User: What surface does this 77-residue minibinder cover on its target, a peptidase S24/S26A/S26B/S26C domain-containing protein from unclassified Ignavibacteriota?

Target: MPNYSDLNTRQLYDLIFDYVTLQLSGFDKSDQLKLLKTVADNREDGLYDKALNEAMSNHIPYIPAIDDDYEVPEYITILNKSLQNTNYGLAEISGDEMKSQGLIDGQYVLYEKNTLPKNNDIVMIEYKNQVMVKNYMKKNDKIILSTSNGRFSNIEIDSLVKYKILGIVRLSINKI

Starting binder: GLSREELKQLLAAAMMLRGSNHNTTQALLNIVDFLQDKGVDPDIVNALRRGVIESYQRTQKAIQEIERALRKAIRKA

Folding the sequences together gives this model.
């Protein structure tokens, strides 16, 4: 069991920042972060939240296989910070399968969390350990995921299969 | 020029490298966590952890850029 109480405030902040970064990158630090939250809250009000929010503001998911190591323009960093504690998130699109829906490789998209999709929404979805962006259709208790141009095979999701709607794409940000 | 099938093989290889980098990084992070649990100087452990994170991030970015380029090439082939 690690003993975080012996860390000074800077060391504690840095460890929280790094473990949040790792968590967002798919390396599980949930047990360690739970302990770090307790230690940090006892040390200084807002210490944990400051480190968490800074690490989150530097992270933009990369669709379809998210690992956001991209150098992010300053306006995107500011926008991502402004979206903290809202029902919106920001992601970067990879690939051209949704081009006829206006989603071009390298674009940033604003997506709405915690909302049920409607037929013909563009969704961010986690399925079989992959994050992807697809057209959504629900028909006869099945979910059909498709691309806008039909070049890729549809994915049919039975109601008995686990999936997670991460959000609904609402806006795209074009680079000029 | 490479054929569409050759490009798909390269994309599959890049995806395998991305997964391999993740697994290697997990092993390195486990070693760093072990050193932390053994009471190694927190500043040394922090420097090691940040070196591992930086190497992971740079390598994943490079692989993802290769994947993006290959996907563009496959669409044109």
């Amino acid at each position: 069991m690690p003993n975080y109480s012996d860390l000074n405030t800077r060391q504690l902040y840095d460890l929280i920042f790094d473990y949040v970064t790792l968590q967002l990158s798919g390396f599980d630090k949930s047990d360690q972060l739970k302990l770090l939250k307790t230690v940090a809250d006892n040390r200084e009000d807002g210490l944990y939240d400051k480190a968490l929010n800074e690490a989150m503001s530097n992270h933009i998911p990369y669709i379809p296989a998210i690992d956001d190591d991209y150098e992010v323009p300053e306006y995107i960093t500011i926008l991502n910070k402004s979206l903290q504690n809202t029902n919106y998130g920001l992601a970067e699109i990879s690939g051209d399968e949704m081009k006829s829906q206006g989603l071009i490789d390298g674009q940033y998209v604003l997506y709405e969390k915690n909302t049920l999709p409607k037929n013909n929404d563009i969704v961010m979805i986690e399925y079989k350990n992959q994050v992807m962006v697809k057209n959504y259709m629900k028909k006869n208790d099945k979910i059909i995921l498709s691309t806008s141009n039909g070049r890729f095979s549809n994915i049919e999701i039975d109601s008995l299969v686990k999936y997670k709607i991460l959000g609904i794409v609402r806006l795209s940000i074009n680079k000029i | 020029g490479l054929s569409r099938e050759e490009l798909k093989q390269l994309l599959a290889a890049a995806m395998m490298l991305r997964g391999s980098n993740h697994n290697t990084t997990q092993a390195l992070l486990n070693i760093v966590d072990f050193l932390q649990d053994k009471g190694v100087d927190p500043d040394i452990v922090n420097a090691l952890r940040r070196g591992v994170i930086e190497s992971y991030q740079r390598t994943q970015k490079a692989i993802q850029e290769i994947e993006r380029a290959l996907r563009k090439a496959i669409r044109k082939a």

Model: Its two helices cover an acidic helical face bearing Asp14 and Asp18, a hydrophobic patch at Leu22 and Phe27, and loops around Tyr62 and Tyr70. All structures and effects here are computed, not measured.

User: What does L29Y/E65L/R68V do?

Model: Predicted affinity decreases sharply. In helix 1, the bulkier Tyr29 loses leucine's contact with target Phe27. In helix 2, Leu65 contributes little, and Val68 rests against target Tyr62 but cannot keep arginine's hydrogen bond to Tyr70 or salt bridge to Asp105.

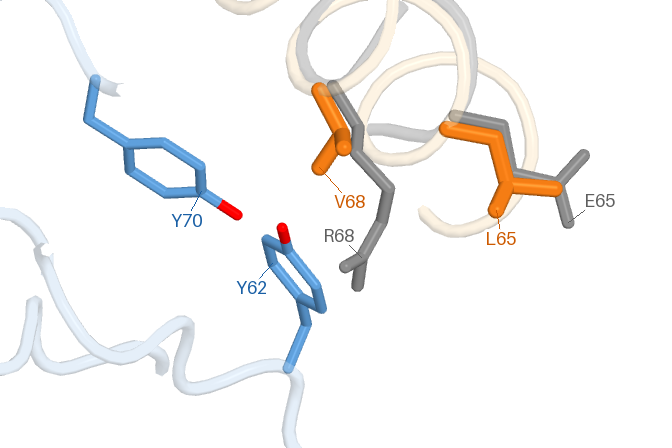
R68V and E65L near target Tyr62 and Tyr70, with the old binder overlaid on the new pose (old side chains gray, new orange, target blue). In every panel, a dashed line is a polar contact in that particular model; the discussion ignores those that don't recur across predictions.

User: And D33F/Q60R/K72H?

Model: This candidate is a much poorer predicted binder. Phe33, in helix 1, still touches target Tyr19 and Lys29, but without aspartate's hydrogen bond and salt bridge. Binder positions 60 and 72 make no lasting contact before or after.

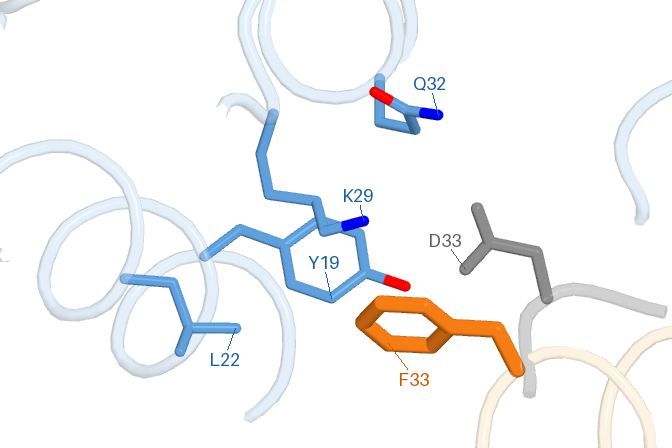
D33F with target Tyr19, Leu22, Lys29 and Gln32.

User: What about D43S/Y56H/K61R, all in helix 2?

Model: The predicted effect is negative. Short, neutral Ser43 gives up the salt bridge to target Arg10 and the hydrogen bond to Gln11. His56 stays against target Phe27, while Arg61 loses Tyr70.

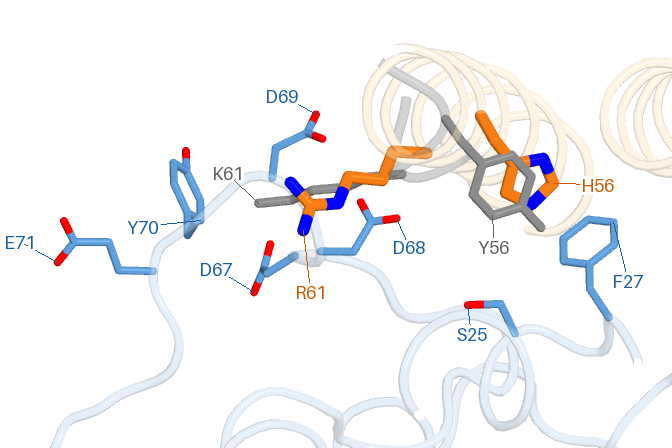
K61R and Y56H with target Phe27 and Asp67 to Glu71.

User: How does R50Q/K61T/K72V fare?

Model: It is predicted to bind worse. Arg50, in helix 2, bridges target Asp14 and Asp18, whereas neutral glutamine only grazes Asp18, a plausible cause. Thr61 also loses target Tyr70, and Val72 stays clear.

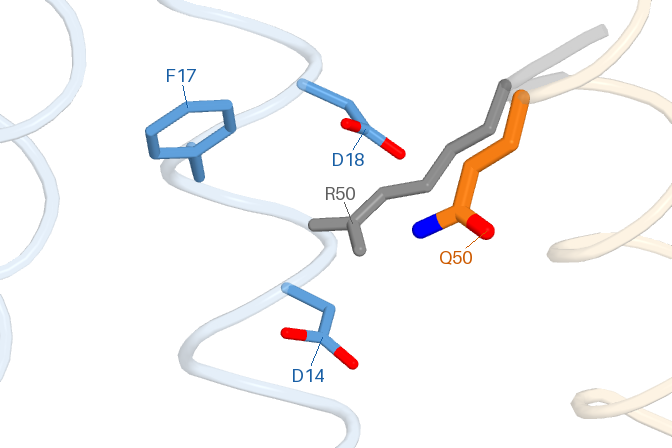
R50Q with target Asp14, Phe17 and Asp18.

User: And R18M/Y56K/K61H?

Model: These edits are expected to reduce affinity greatly, and no reliable binding arrangement emerges. The parent's Arg18, in helix 1, has no stable partner, but Tyr56 meets target Phe27 and Lys61 meets Tyr70. Putting a charge beside Phe27 may be costly.

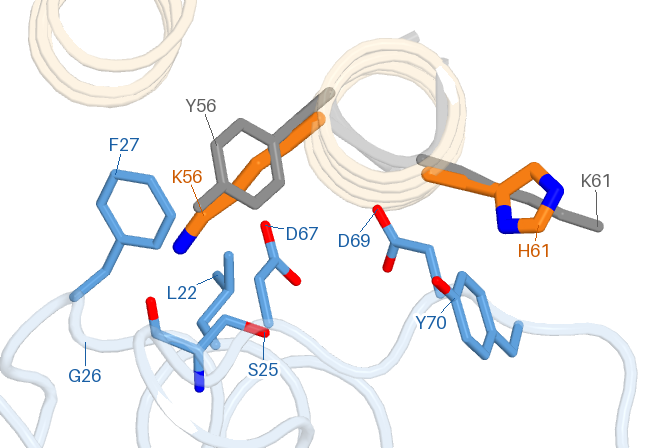
Y56K and K61H overlaid on the parent's pose, near target Phe27 and Tyr70.

User: What happens with D37S/I53V/Q64M?

Model: Predicted affinity falls steeply, again with the binder's placement uncertain. In the parent, Asp37 brushes target Pro2, while in helix 2 Ile53 lies against target Asp18 and Leu22, and Gln64 against Tyr62 and Asp67. The smaller valine might leave a gap, but no edit is tested alone.

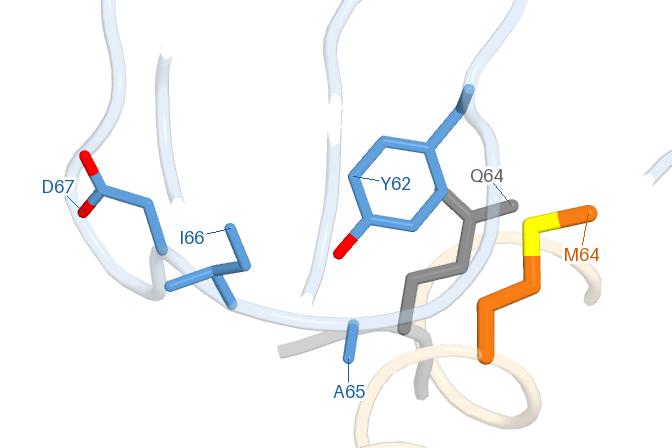
Q64M with target Tyr62, Ala65, Ile66 and Asp67.

User: What about H22F/Q36E/R75K?

Model: It is predicted to bind far worse. In helix 1, Phe22 retains the contacts with target Gly26 and Phe27, and Glu36 meets Pro2. Lys75, near the end of helix 2, loses the salt bridge to target Asp96. The binder also moves, pulling its Pro42 off target Leu7 and Gln11.

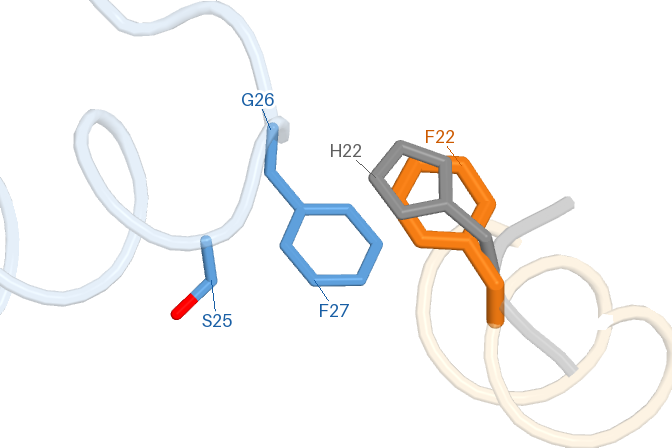
H22F with target Ser25, Gly26 and Phe27.

User: And Y56F/R68I/R75K?

Model: Predicted affinity is essentially unchanged. Phe56 keeps target Phe27 and adds Ser25, so tyrosine's hydroxyl seems dispensable. Ile68 and Lys75 give up the arginines' salt bridges, suggesting that those are not essential either.

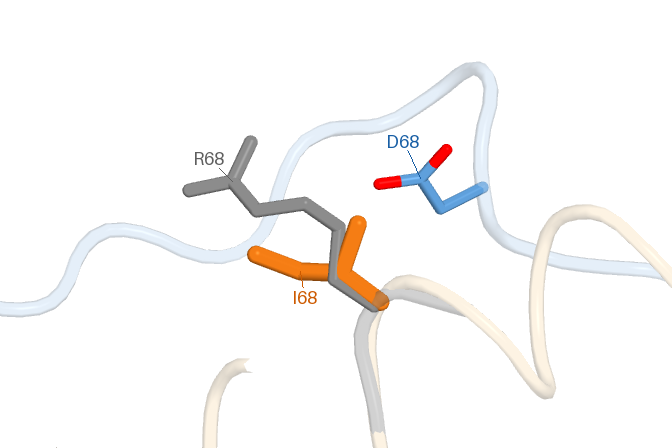
R68I near target Asp68, with the old binder overlaid on the new pose.

User: What does R18Y/D33E/Q36M do in helix 1?

Model: Predicted affinity increases, and this becomes the parent. Glu33 preserves the bonds to target Tyr19 and Lys29 with a longer side chain. Nonpolar Met36 settles against target Pro2, which glutamine only skims, and Tyr18 grazes Gln130. As the binder repositions, its Lys72 and Arg75 pair with target Asp69 and Glu92, so the credit cannot be assigned to one edit.

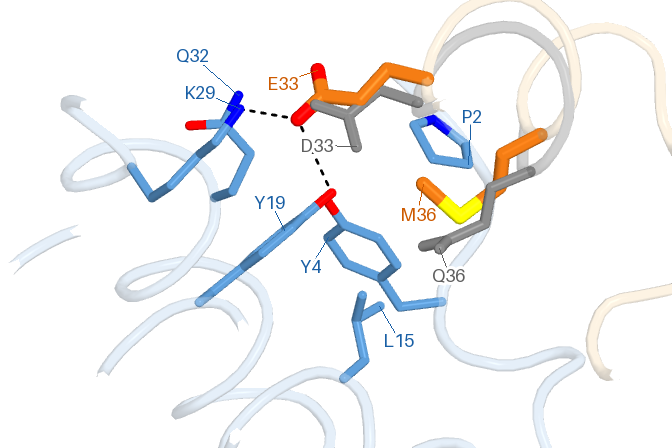
D33E and Q36M with target Pro2, Tyr19, Lys29 and Gln32.

User: From there, what about H22S/P42Y/R75K?

Model: The predicted effect is neutral, so the parent stays. Ser22 still meets target Phe27. Tyr42, in helix 2, keeps target Leu7 and Gln11 and bonds to the latter's backbone, though binder Asp43 loses its own bond there. Lys75 holds target Glu92 but releases Asp105.

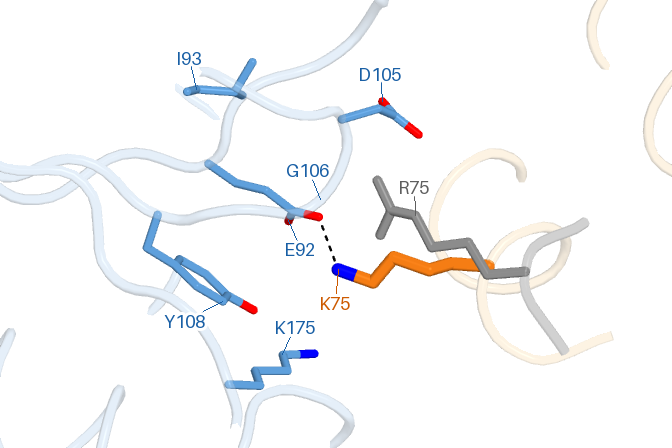
R75K with target Glu92, Asp105 and Gly106.

User: And E33P/R50L/R68K?

Model: This is a far poorer predicted binder, with no dependable placement. The edits remove the charges that pair with target Lys29, Asp14 and Asp18, and proline may disrupt helix 1. Lys68 retains the charge that arginine offers target Glu92.

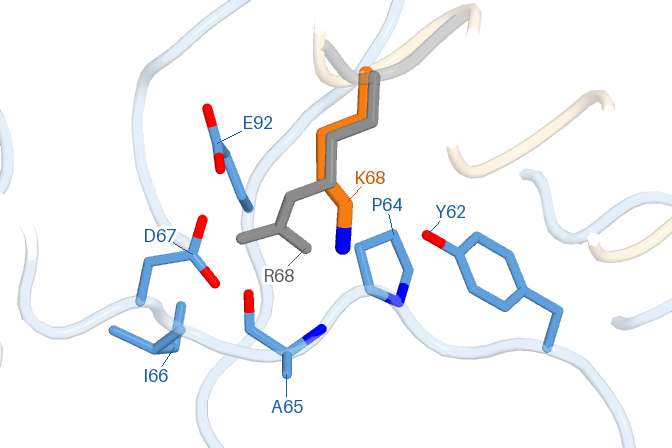
R68K overlaid on the parent's pose, near target Pro64 and Glu92.

User: How about M15K/Y18R/N23D, in helix 1?

Model: These edits are expected to enhance affinity, giving a new parent. Lys15 just reaches target Glu71, while the restored Arg18 and Asp23 have no regular partners. Added positive charge may suit this acidic target, but the contacts do not explain the gain. Binder Glu33 now bonds to target Gln32 instead of Tyr19.

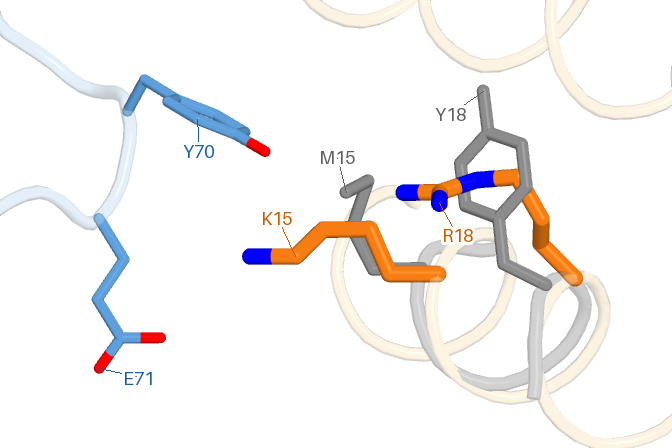
Y18R and M15K near target Tyr70 and Glu71, with the old binder overlaid on the new pose.

User: What does K15M/M36V/Y56V do?

Model: The predicted effect is strongly negative. Met15 loses the slight contact with target Glu71. Val36 and Val56 still reach target Pro2 and Phe27, but these short side chains may fill the space less well, and binder Gln26 slips off Phe27.

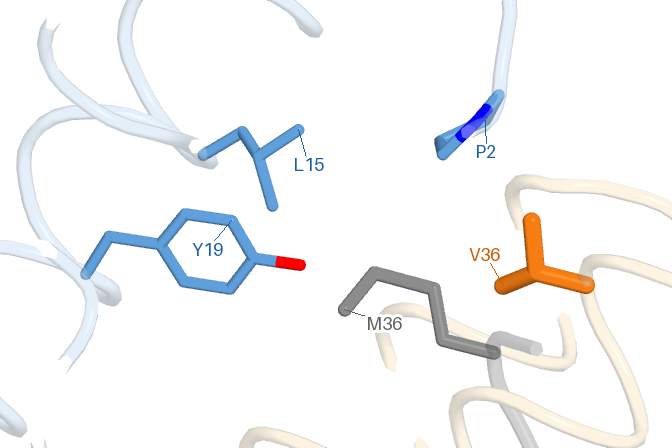
M36V with target Pro2, Leu15 and Tyr19.

User: And E33N/M36E/D43T?

Model: Predicted affinity decreases greatly. Neutral Asn33 and Thr43 forfeit the salt bridges to target Lys29 and Arg10, and Glu36 puts a charge against Pro2. Binder Arg49 also loses its bridge to target Asp18.

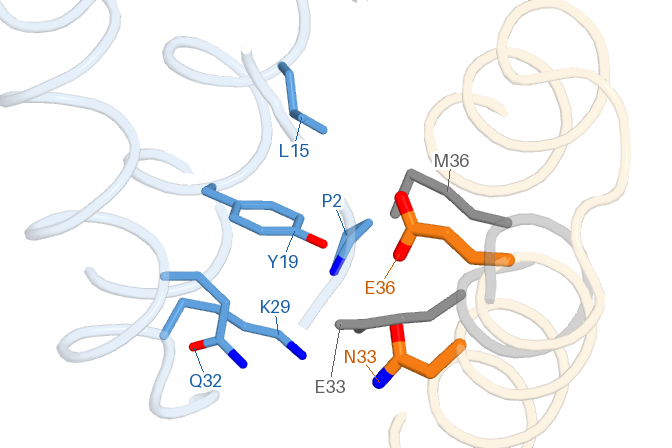
M36E and E33N with target Pro2, Tyr19, Lys29 and Gln32.

User: What about R4H/L11Y/E33F?

Model: It is predicted to bind about as well as the parent, which stays. Positions 4 and 11 in helix 1 remain off the interface. Phe33 trades the bonds to target Lys29 and Gln32 for packing against Met1 and Pro2, joined by binder Asp37. This may compensate, so phenylalanine alone need not explain the earlier D33F candidate's decline.

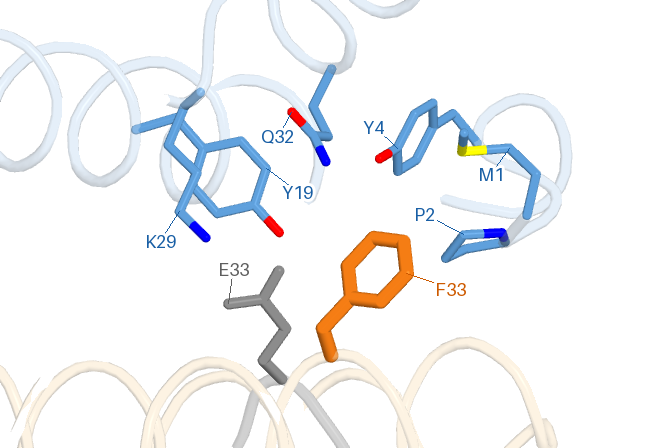
E33F with target Met1, Pro2, Lys29 and Gln32.

User: Which design is best overall, and what does this target want?

Model: The best carries M15K/N23D/D33E/Q36M and is predicted to bind far better than the start: GLSREELKQLLAAAKMLRGSNHDTTQALLNIVEFLMDKGVDPDIVNALRRGVIESYQRTQKAIQEIERALRKAIRKA

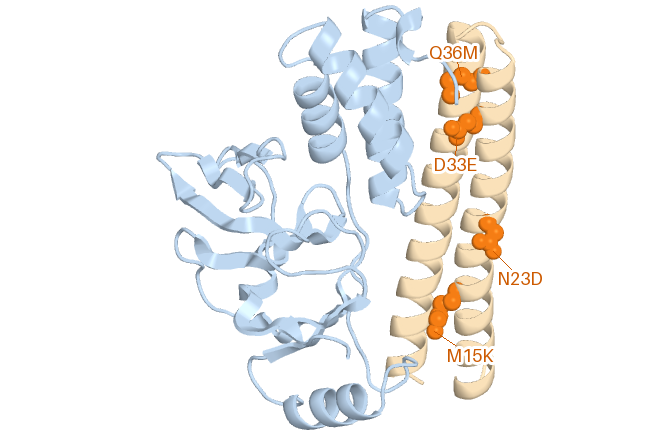
The final complex, with the target pale blue, the binder pale orange and side chains that differ from the start as orange spheres.

The predictions favor matched charges along the target's helical face: binder Asp43 against Arg10, and binder Arg49 and Arg50 against Asp18, with Arg50 also reaching Asp14. Binder Glu33 suits target Lys29, though phenylalanine can fit in some settings.

They also favor nonpolar packing, with binder Leu29 and Ile53 on target Leu22, an aromatic residue at 56 on Phe27, and Met36 on Pro2. Binder positions 22, 42, 68 and 75 appear more tolerant.

Since the edits come in groups, the cautions are inferences: avoid removing the charge at binder position 43 or 50, shrinking 53 or 56, placing glutamate or valine at 36, or putting proline at 33.